Biochemist: The target is a thioesterase from a Planctomycetaceae bacterium.

Target sequence: MRWTVELSSPSRFPPMRATLKVGATAEVEFVVAPEHVIPFSDHQMPAVLSTPQLIAFLEQAARTAMEEVLDEDERTVGVQVDVQHLAATPLGSRVLCRARVIHVQGRQATFQIEAHDSHERVARGVHRRQVIRVGRFAEQVRRKLPDVN

Starting minibinder: SEEFSEEEKEFLEKLEDLLEVFKEIVEEAEPDDDDILERIAGLMIRTMEEYVEEHDISDEVYEKFEEFKEKVRELMEEYEERREERRRRRRQ

Predicted complex (target, then binder):
Amino acid sequence: MRWTVELSSPSRFPPMRATLKVGATAEVEFVVAPEHVIPFSDHQMPAVLSTPQLIAFLEQAARTAMEEVLDEDERTVGVQVDVQHLAATPLGSRVLCRARVIHVQGRQATFQIEAHDSHERVARGVHRRQVIRVGRFAEQVRRKLPDVN
Amino acid sequence: SEEFSEEEKEFLEKLEDLLEVFKEIVEEAEPDDDDILERIAGLMIRTMEEYVEEHDISDEVYEKFEEFKEKVRELMEEYEERREERRRRRRQ
Repeated sequence: MRWTVELSSPSRFPPMRATLKVGATAEVEFVVAPEHVIPFSDHQMPAVLSTPQLIAFLEQAARTAMEEVLDEDERTVGVQVDVQHLAATPLGSRVLCRARVIHVQGRQATFQIEAHDSHERVARGVHRRQVIRVGRFAEQVRRKLPDVN
Repeated sequence: SEEFSEEEKEFLEKLEDLLEVFKEIVEEAEPDDDDILERIAGLMIRTMEEYVEEHDISDEVYEKFEEFKEKVRELMEEYEERREERRRRRRQ
């Protein structure tokens, strides 16, 4: 999280390349697959979507919402996730994740996120993403590797 | 349309966009969404408060921000009234 602290002065960095509008929305749909389910060892338990995987797809929706405003050397990374997983969804079911921009400041955007299966809403929450420059971000991460030479 | 700076025009447009999005979120909200609605409203208001504190804005723009906060409060009240009506029907 050190790279997020360095953005405490928003006037020092340019805003995003294009205007990300409050209200902009993106959706991601997936089918619950075996790699997505809670790894129960109890055969009495049904195969259901795990919370970590649901969160990953919710992040993907938010990332998709930001893609059109990024320069070629920019990406986004998640910096906050606050999600309530409201209901279980079985293996083989479709899930729709939606992210809607509710706040933009400098190089950060905050999203209202939700997920639905074919029966009900299964998740709700708030998610924040930070725009990063690939070169600077990669250099910061590389410094944590054992052999930087 | 107004004798506002470019920064003030952008601020006022953002207030309108936030209000429209919040209205949509409130219309879609479920009865148990009071906590997340309060959180979203707080995020929207706090961000705009920080702008007002950091910039030298006109009294007219400040009044528009106060109106925005009042409209957000009104939407929360409408949500609460809808929640209370649903609870009364369920008890009948």

Structural biologist: All structures and binding effects here come from prediction, not from laboratory measurement.

Biochemist: Take the binder mutant E13R/L18I/D32N/D33M. E13 grazes target K21 and L18 rests on target V22. In the loop, D32 makes a backbone hydrogen bond to target R124, and D33 pairs with target R121 and R124.

Structural biologist: Predicted binding is sharply reduced, with no reliable pose. Removing two acids beside target arginines may be costly, though four swaps share the blame.

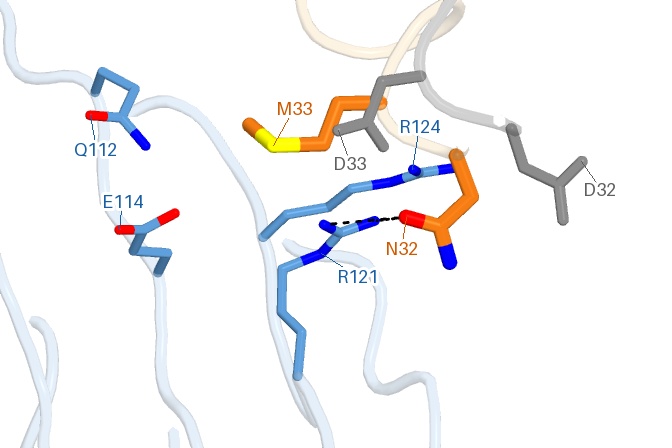
Binder D33M and D32N near target E114, R121 and R124, with old side chains gray, new ones orange and target residues blue. Each close-up shows one of several predicted models, with close polar atoms joined by dashes; the description keeps to bonds found in a majority of the models.

Biochemist: Back on the starting design, what about E13G/V21P/E28S/M44F? V21 contacts target V22, E28 pairs with target R100, and M44 lies against target I102.

Structural biologist: It is expected to be a much weaker binder. The pose shifts, P21 meets target G23, F44 spans V22 and I102, and the E28 salt bridge disappears. Proline and glycine may also destabilize the first helix.

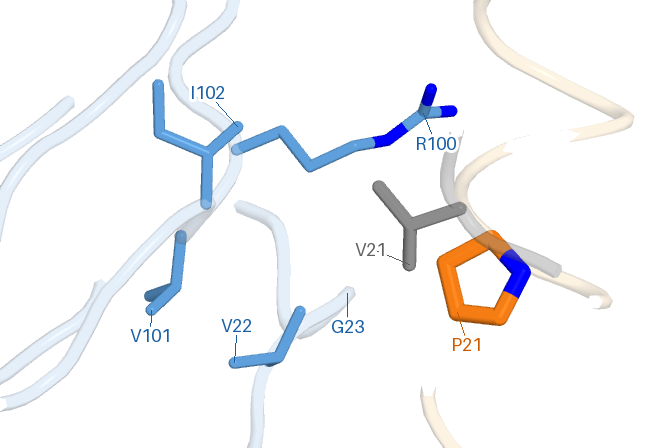
Binder V21P beside target V22, G23 and R100.

Biochemist: And K14Q/V21T/I36L/L43I? K14 brushes target V104, V21 sits on V22, I36 covers G125 and V126, and L43 skims I102, T110 and V126.

Structural biologist: This is predicted to strengthen binding and becomes the running best. Q14 and T21 hydrogen-bond to the target backbone at V104 and G23, respectively. L36 lies on target R124 and G125, and I43 on T110. Threonine keeps valine's shape while adding a hydroxyl, so satisfying exposed backbone plausibly helps, although no swap is isolated.

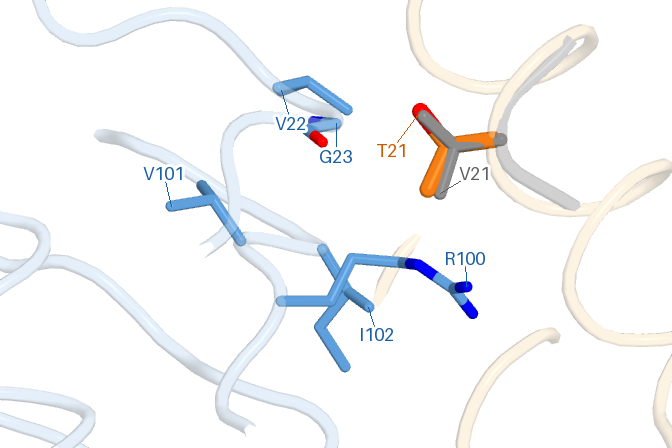
Binder V21T beside target V22, G23 and R100.

Biochemist: From there, E28Q/L36I/M44R? E28 bridges target R98 and R100, L36 contacts R124 and G125, and M44 touches I102.

Structural biologist: That is computed to be highly unfavorable, and the model cannot place the binder with confidence. Neutralizing E28 and putting a charge against the target's hydrophobic I102 are both plausible causes.

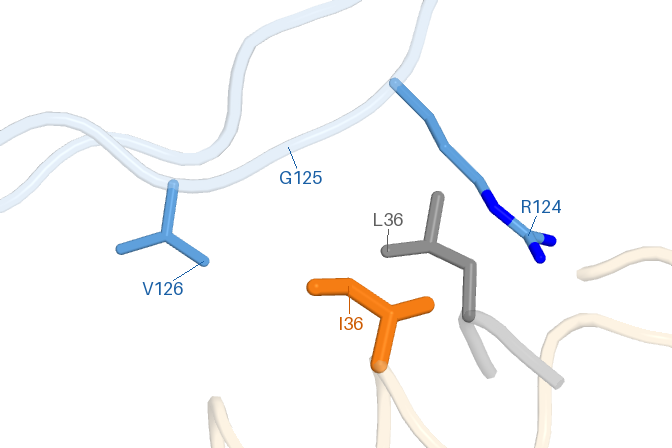
Binder L36I beside target R124, G125 and V126.

Biochemist: How about E24D/E28R/D33N/I40M? E24 grazes target R100, E28 and D33 each pair with two target arginines, and I40 rests on target I102 and Q112.

Structural biologist: Predicted binding is greatly reduced, again without a dependable pose. R28 would face like charges and N33 cannot form salt bridges, so electrostatics is the likely problem.

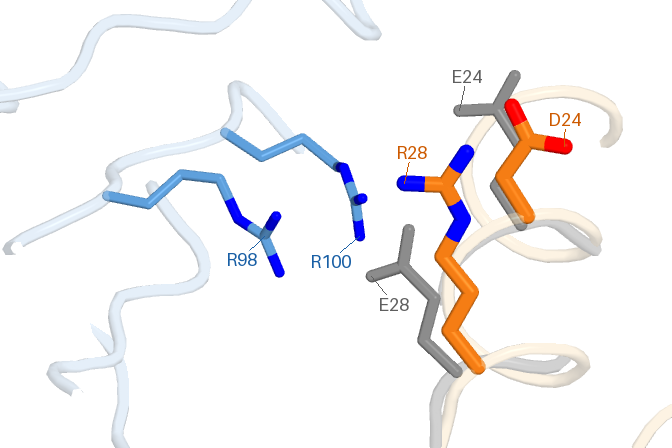
Binder E28R and E24D, overlaid on the earlier pose, near target R98 and R100.

Biochemist: R39Q/Y51L? On the second helix, R39 forms a salt bridge with target D82, while Y51 has no stable partner.

Structural biologist: Predicted binding is essentially unchanged, so the running best stays. Q39 hydrogen-bonds to target D82 and touches V126, and L51 brushes Q105. The salt bridge appears replaceable.

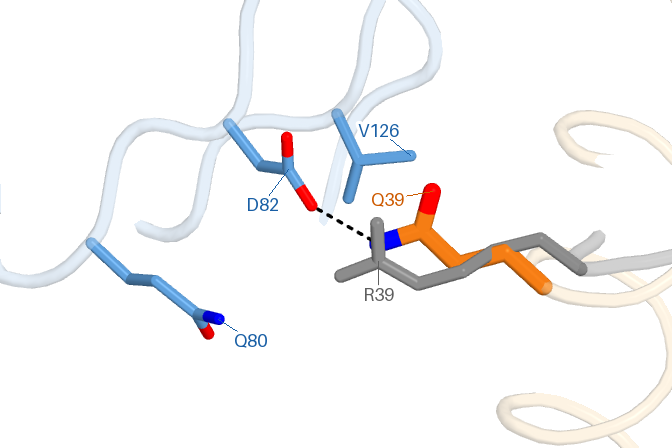
Binder R39Q beside target Q80, D82 and V126.

Biochemist: What happens with E30M/R39W/I43E/E50R? E30 pairs with target R121, R39 with D82, I43 contacts T110, and E50 skims Q105.

Structural biologist: They are predicted to weaken binding. M30 still touches target R121, W39 covers T110 and V126, E43 pairs with R128, and R50 hydrogen-bonds to Q105. These contacts apparently cannot offset losing two salt bridges and the bonds from binder Q14 and T21 to the target backbone.

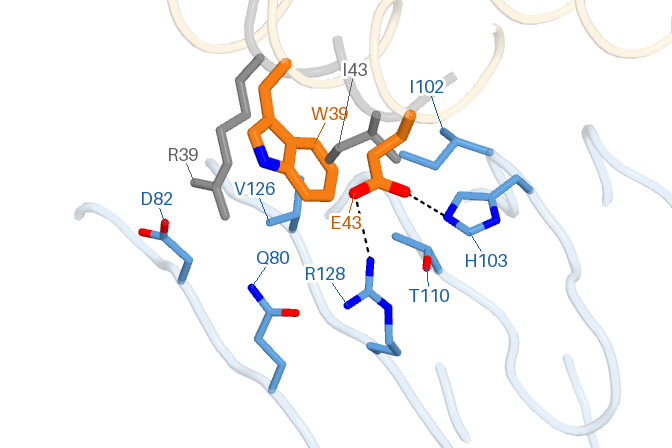
Binder R39W and I43E near target D82, T110, V126 and R128.

Biochemist: Consider E7A/T21A/T47G/R86E. T21 bonds to target G23, and T47 to target H103. E7 and R86 have no steady partners.

Structural biologist: The computed effect is about neutral, and the swaps are not kept. A21 and G47 retain only glancing contact, and Q14 loses its backbone bond. New contacts may compensate: binder E24 with target R100, I43 with I102, and E50 with Q105.

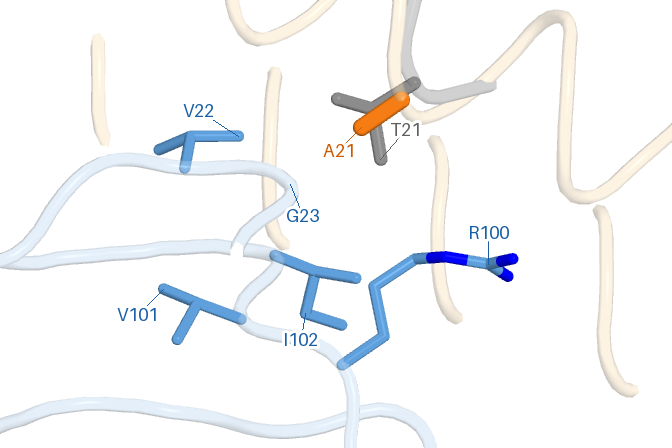
Binder T21A beside target V22, G23 and R100.

Biochemist: And I25W/E30G? I25 leans on target R100, and E30 pairs with target R121.

Structural biologist: Expect a far weaker binder, with no credible pose. Tryptophan may be too bulky here, while glycine removes a salt bridge and could loosen the loop.

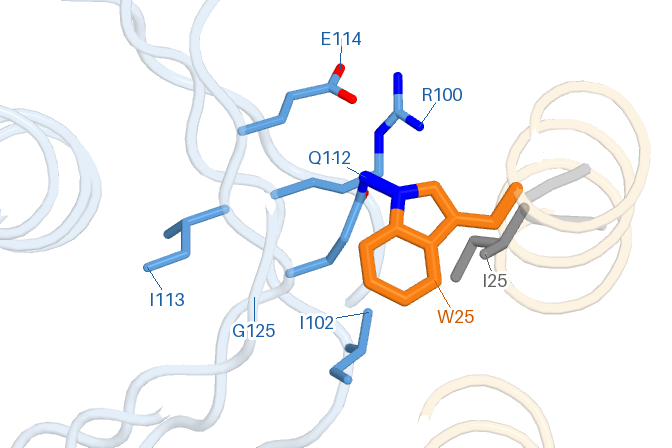
Binder I25W near target R100, I102 and Q112.

Biochemist: T21V/D32Y/R39L? T21 contacts target V22, G23 and R100, D32 engages R121 and R124, and R39 pairs with D82.

Structural biologist: Predicted binding is reduced. V21 keeps only target V22, Y32 lies on L86 and hydrogen-bonds to R121, and L39 touches V126. Binder E13 and D17 also lose their salt bridges to target K21. The added packing seemingly cannot replace the polar contacts.

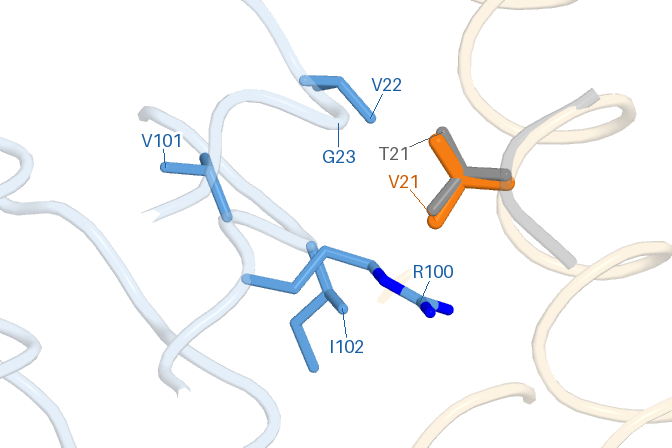
Binder T21V beside target V22, G23 and R100.

Biochemist: What of T21S/I25L/L36I? T21 bonds to target G23, I25 touches R100, and L36 lies on R124 and G125.

Structural biologist: Although chemically conservative, they are predicted to weaken binding greatly. S21 makes only faint contacts, L25 touches target R100 and Q112, and I36 keeps the same partners. Binder E13, Q14 and D17 lose polar bonds, suggesting a poorly seated first helix. Alanine at 21 is tolerated in another mutant, so smaller size alone is no explanation.

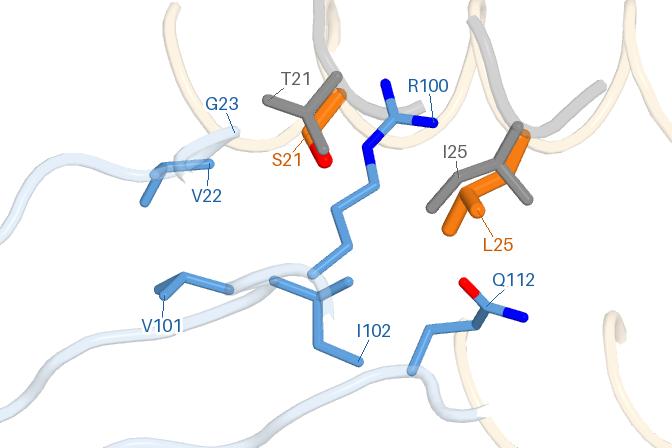
Binder T21S and I25L near target V22, G23, R100 and Q112.

Biochemist: T47G/F65Y/M76F? T47 hydrogen-bonds to target H103 and touches Q105. F65 and M76, on the third helix, make no lasting target contact.

Structural biologist: The set is computed to be favorable, giving a new running best. G47 only grazes target H103 and Q14 loses its backbone bond, but binder I43 gains target I102 and E50 bonds to Q105. Those gains also accompany T47G earlier, so glycine may let the helix settle closer. That mutant is neutral, though, so Y65 and F76 could contribute without touching the target.

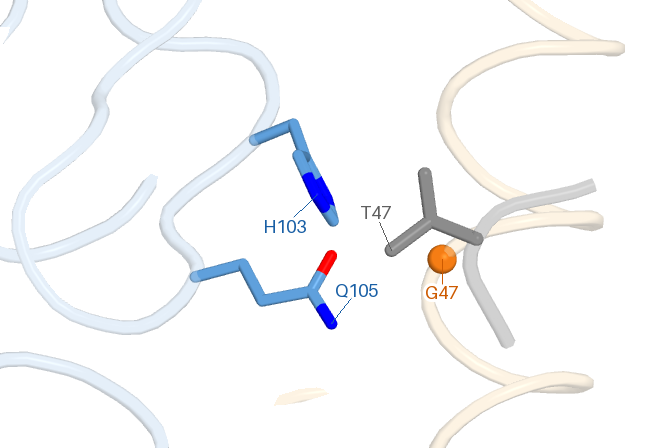
Binder T47G beside target H103 and Q105.

Biochemist: Building on that, L18G/Y51L? L18 rests on target V22, and Y51 now touches target F13.

Structural biologist: Predicted binding is improved, and this becomes the running best. G18 hardly contacts target V22, but binder Q14 moves onto it and hydrogen-bonds to H103. L51 sits against target H103 and Q105. Since Y51L is part of a neutral mutant earlier, any benefit from it may depend on room opened by the glycines.

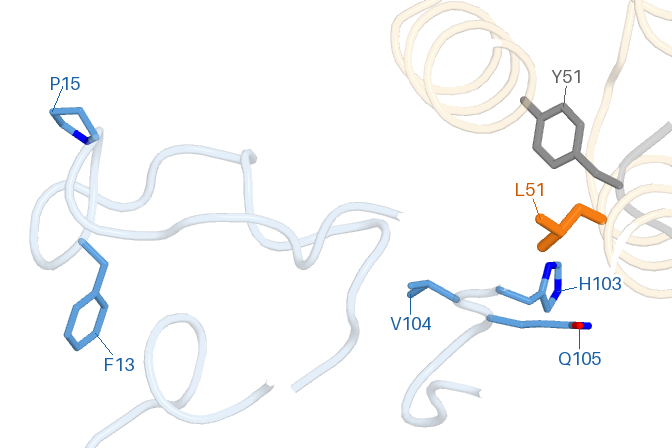
Binder Y51L near target F13, H103 and Q105.

Biochemist: How does E10Q/R39E/E50D fare? E10 brushes target T4, R39 pairs with D82, and E50 bonds to Q105.

Structural biologist: Predicted binding hardly moves, so nothing is carried forward. Q10 skims target A18, D50 only grazes Q105, and E39 sits near the like-charged D82. Binder D17 gains a salt bridge to target K21, which may compensate, but the pairing at 39 looks dispensable.

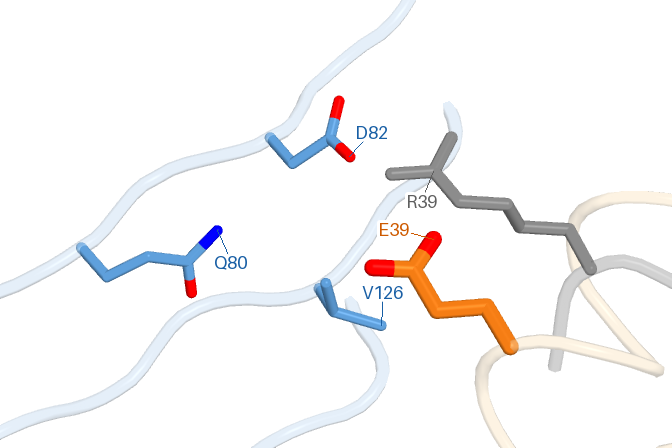
Binder R39E beside target Q80, D82 and V126.

Biochemist: G18S/M44I/L51M/E54V? G18 skims target V22, M44 touches I102, L51 contacts H103 and Q105, and E54 bonds to Q105.

Structural biologist: This is expected to bind about as well, and the running best stands. S18 brushes target V22 and I102, I44 keeps I102, M51 reaches F13 and Q105, and V54 loses contact. Similar hydrophobic side chains seem interchangeable at 44 and 51.

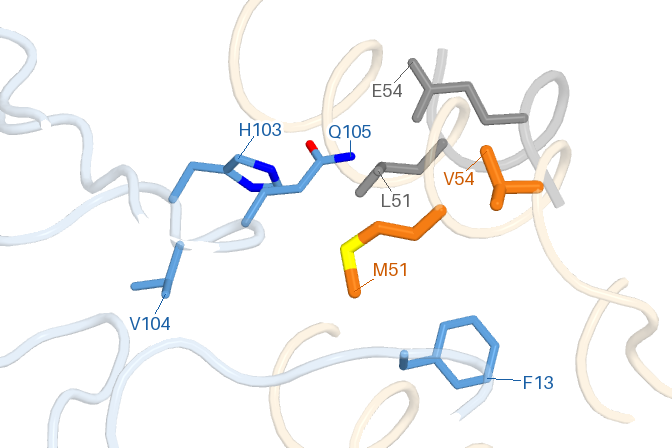
Binder L51M and E54V near target F13, H103 and Q105.

Biochemist: And T21V/G47T/L51Y/Y65F, all returns to starting residues? T21 bonds to target G23, G47 grazes H103 and Q105, L51 rests on both, and Y65 has no target partner.

Structural biologist: The combination is computed to be unfavorable. T47 regains its bond to target H103, but V21 loses the one to G23, Y51 has no steady contact, and binder I43 leaves target I102. That fits the idea that bulk at 47 holds the helix away, without proving it.

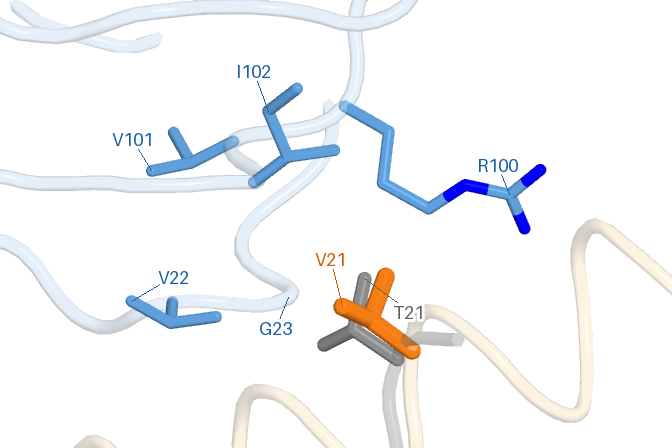
Binder T21V beside target V22, G23 and R100.

Biochemist: D32N/R39K/G47L/E54D? D32 has its backbone bond with target R124, R39 pairs with D82, G47 skims H103 and Q105, and E54 bonds to Q105.

Structural biologist: A weaker binder is expected. N32 and K39 preserve those bonds, L47 lies on target H103, and D54 only brushes Q105. Binder I43 loses target I102 and T110, perhaps because leucine wedges the helix outward.

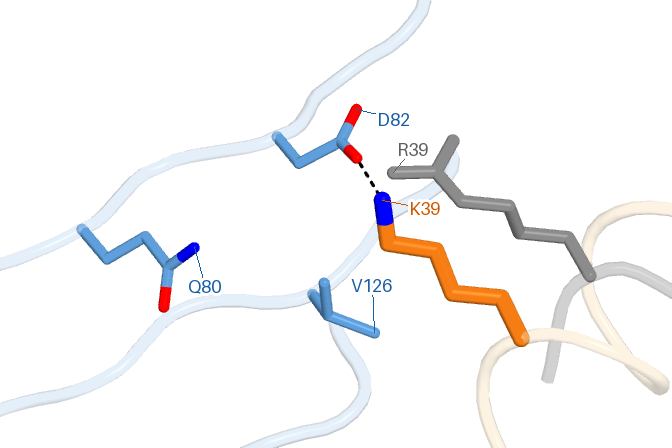
Binder R39K beside target Q80, D82 and V126.

Biochemist: What about E13D/I40R/E54Q? E13 pairs with target K21, I40 sits on I102 and Q112, and E54 bonds to Q105.

Structural biologist: Predicted binding is markedly reduced. D13 loses contact and Q54 merely grazes target Q105. R40 keeps both partners and bonds to the backbone of target G125, but partly burying its charge probably costs more than that bond returns.

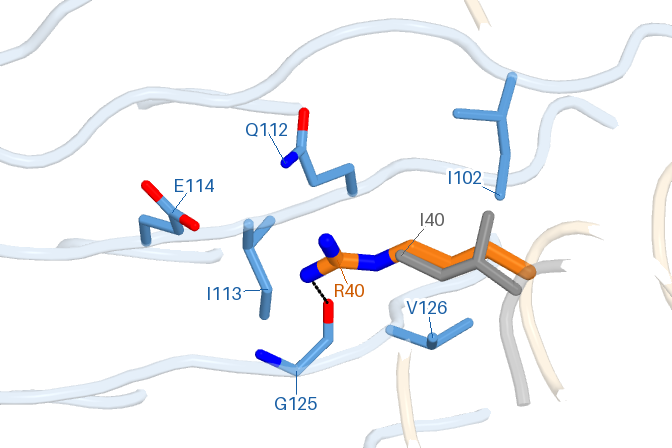
Binder I40R near target I102, Q112 and G125.

Biochemist: Which design is best overall?

Structural biologist: The one carrying K14Q/L18G/V21T/I36L/L43I/T47G/Y51L/F65Y/M76F. It is predicted to bind far more strongly than the start, with a confidently modelled interface.

Final sequence: SEEFSEEEKEFLEQLEDGLETFKEIVEEAEPDDDDLLERIAGIMIRGMEELVEEHDISDEVYEKYEEFKEKVRELFEEYEERREERRRRRRQ

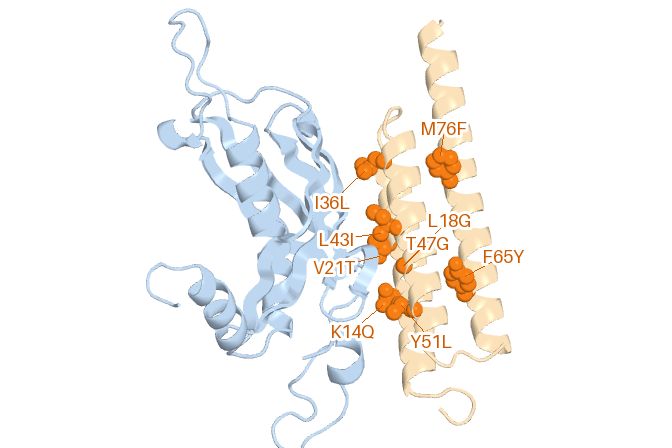
The final complex, with the target pale blue, the binder pale orange and side chains that differ from the start as orange spheres.

Biochemist: So what does this target want?

Structural biologist: The swaps come in groups, so single positions remain inferences. The predictions favor acids at binder 28, 30, 33 and 35, facing target R98, R100, R121 and R124, and glutamate at 13 for target K21. They favor aliphatic side chains at 25, 36, 40, 43 and 44 against the target's strands, especially around I102.

Binder Q14 and T21 supply hydrogen bonds to the target backbone. Small residues at 18 and 47 seem to allow a close fit, with leucine or methionine at 51 near target Q105. Position 39 tolerates glutamine and even glutamate.

The predictions argue against stripping the acids that face arginines, placing charges at 40, 43 or 44, and introducing proline at 21, tryptophan at 25 or bulk at 47.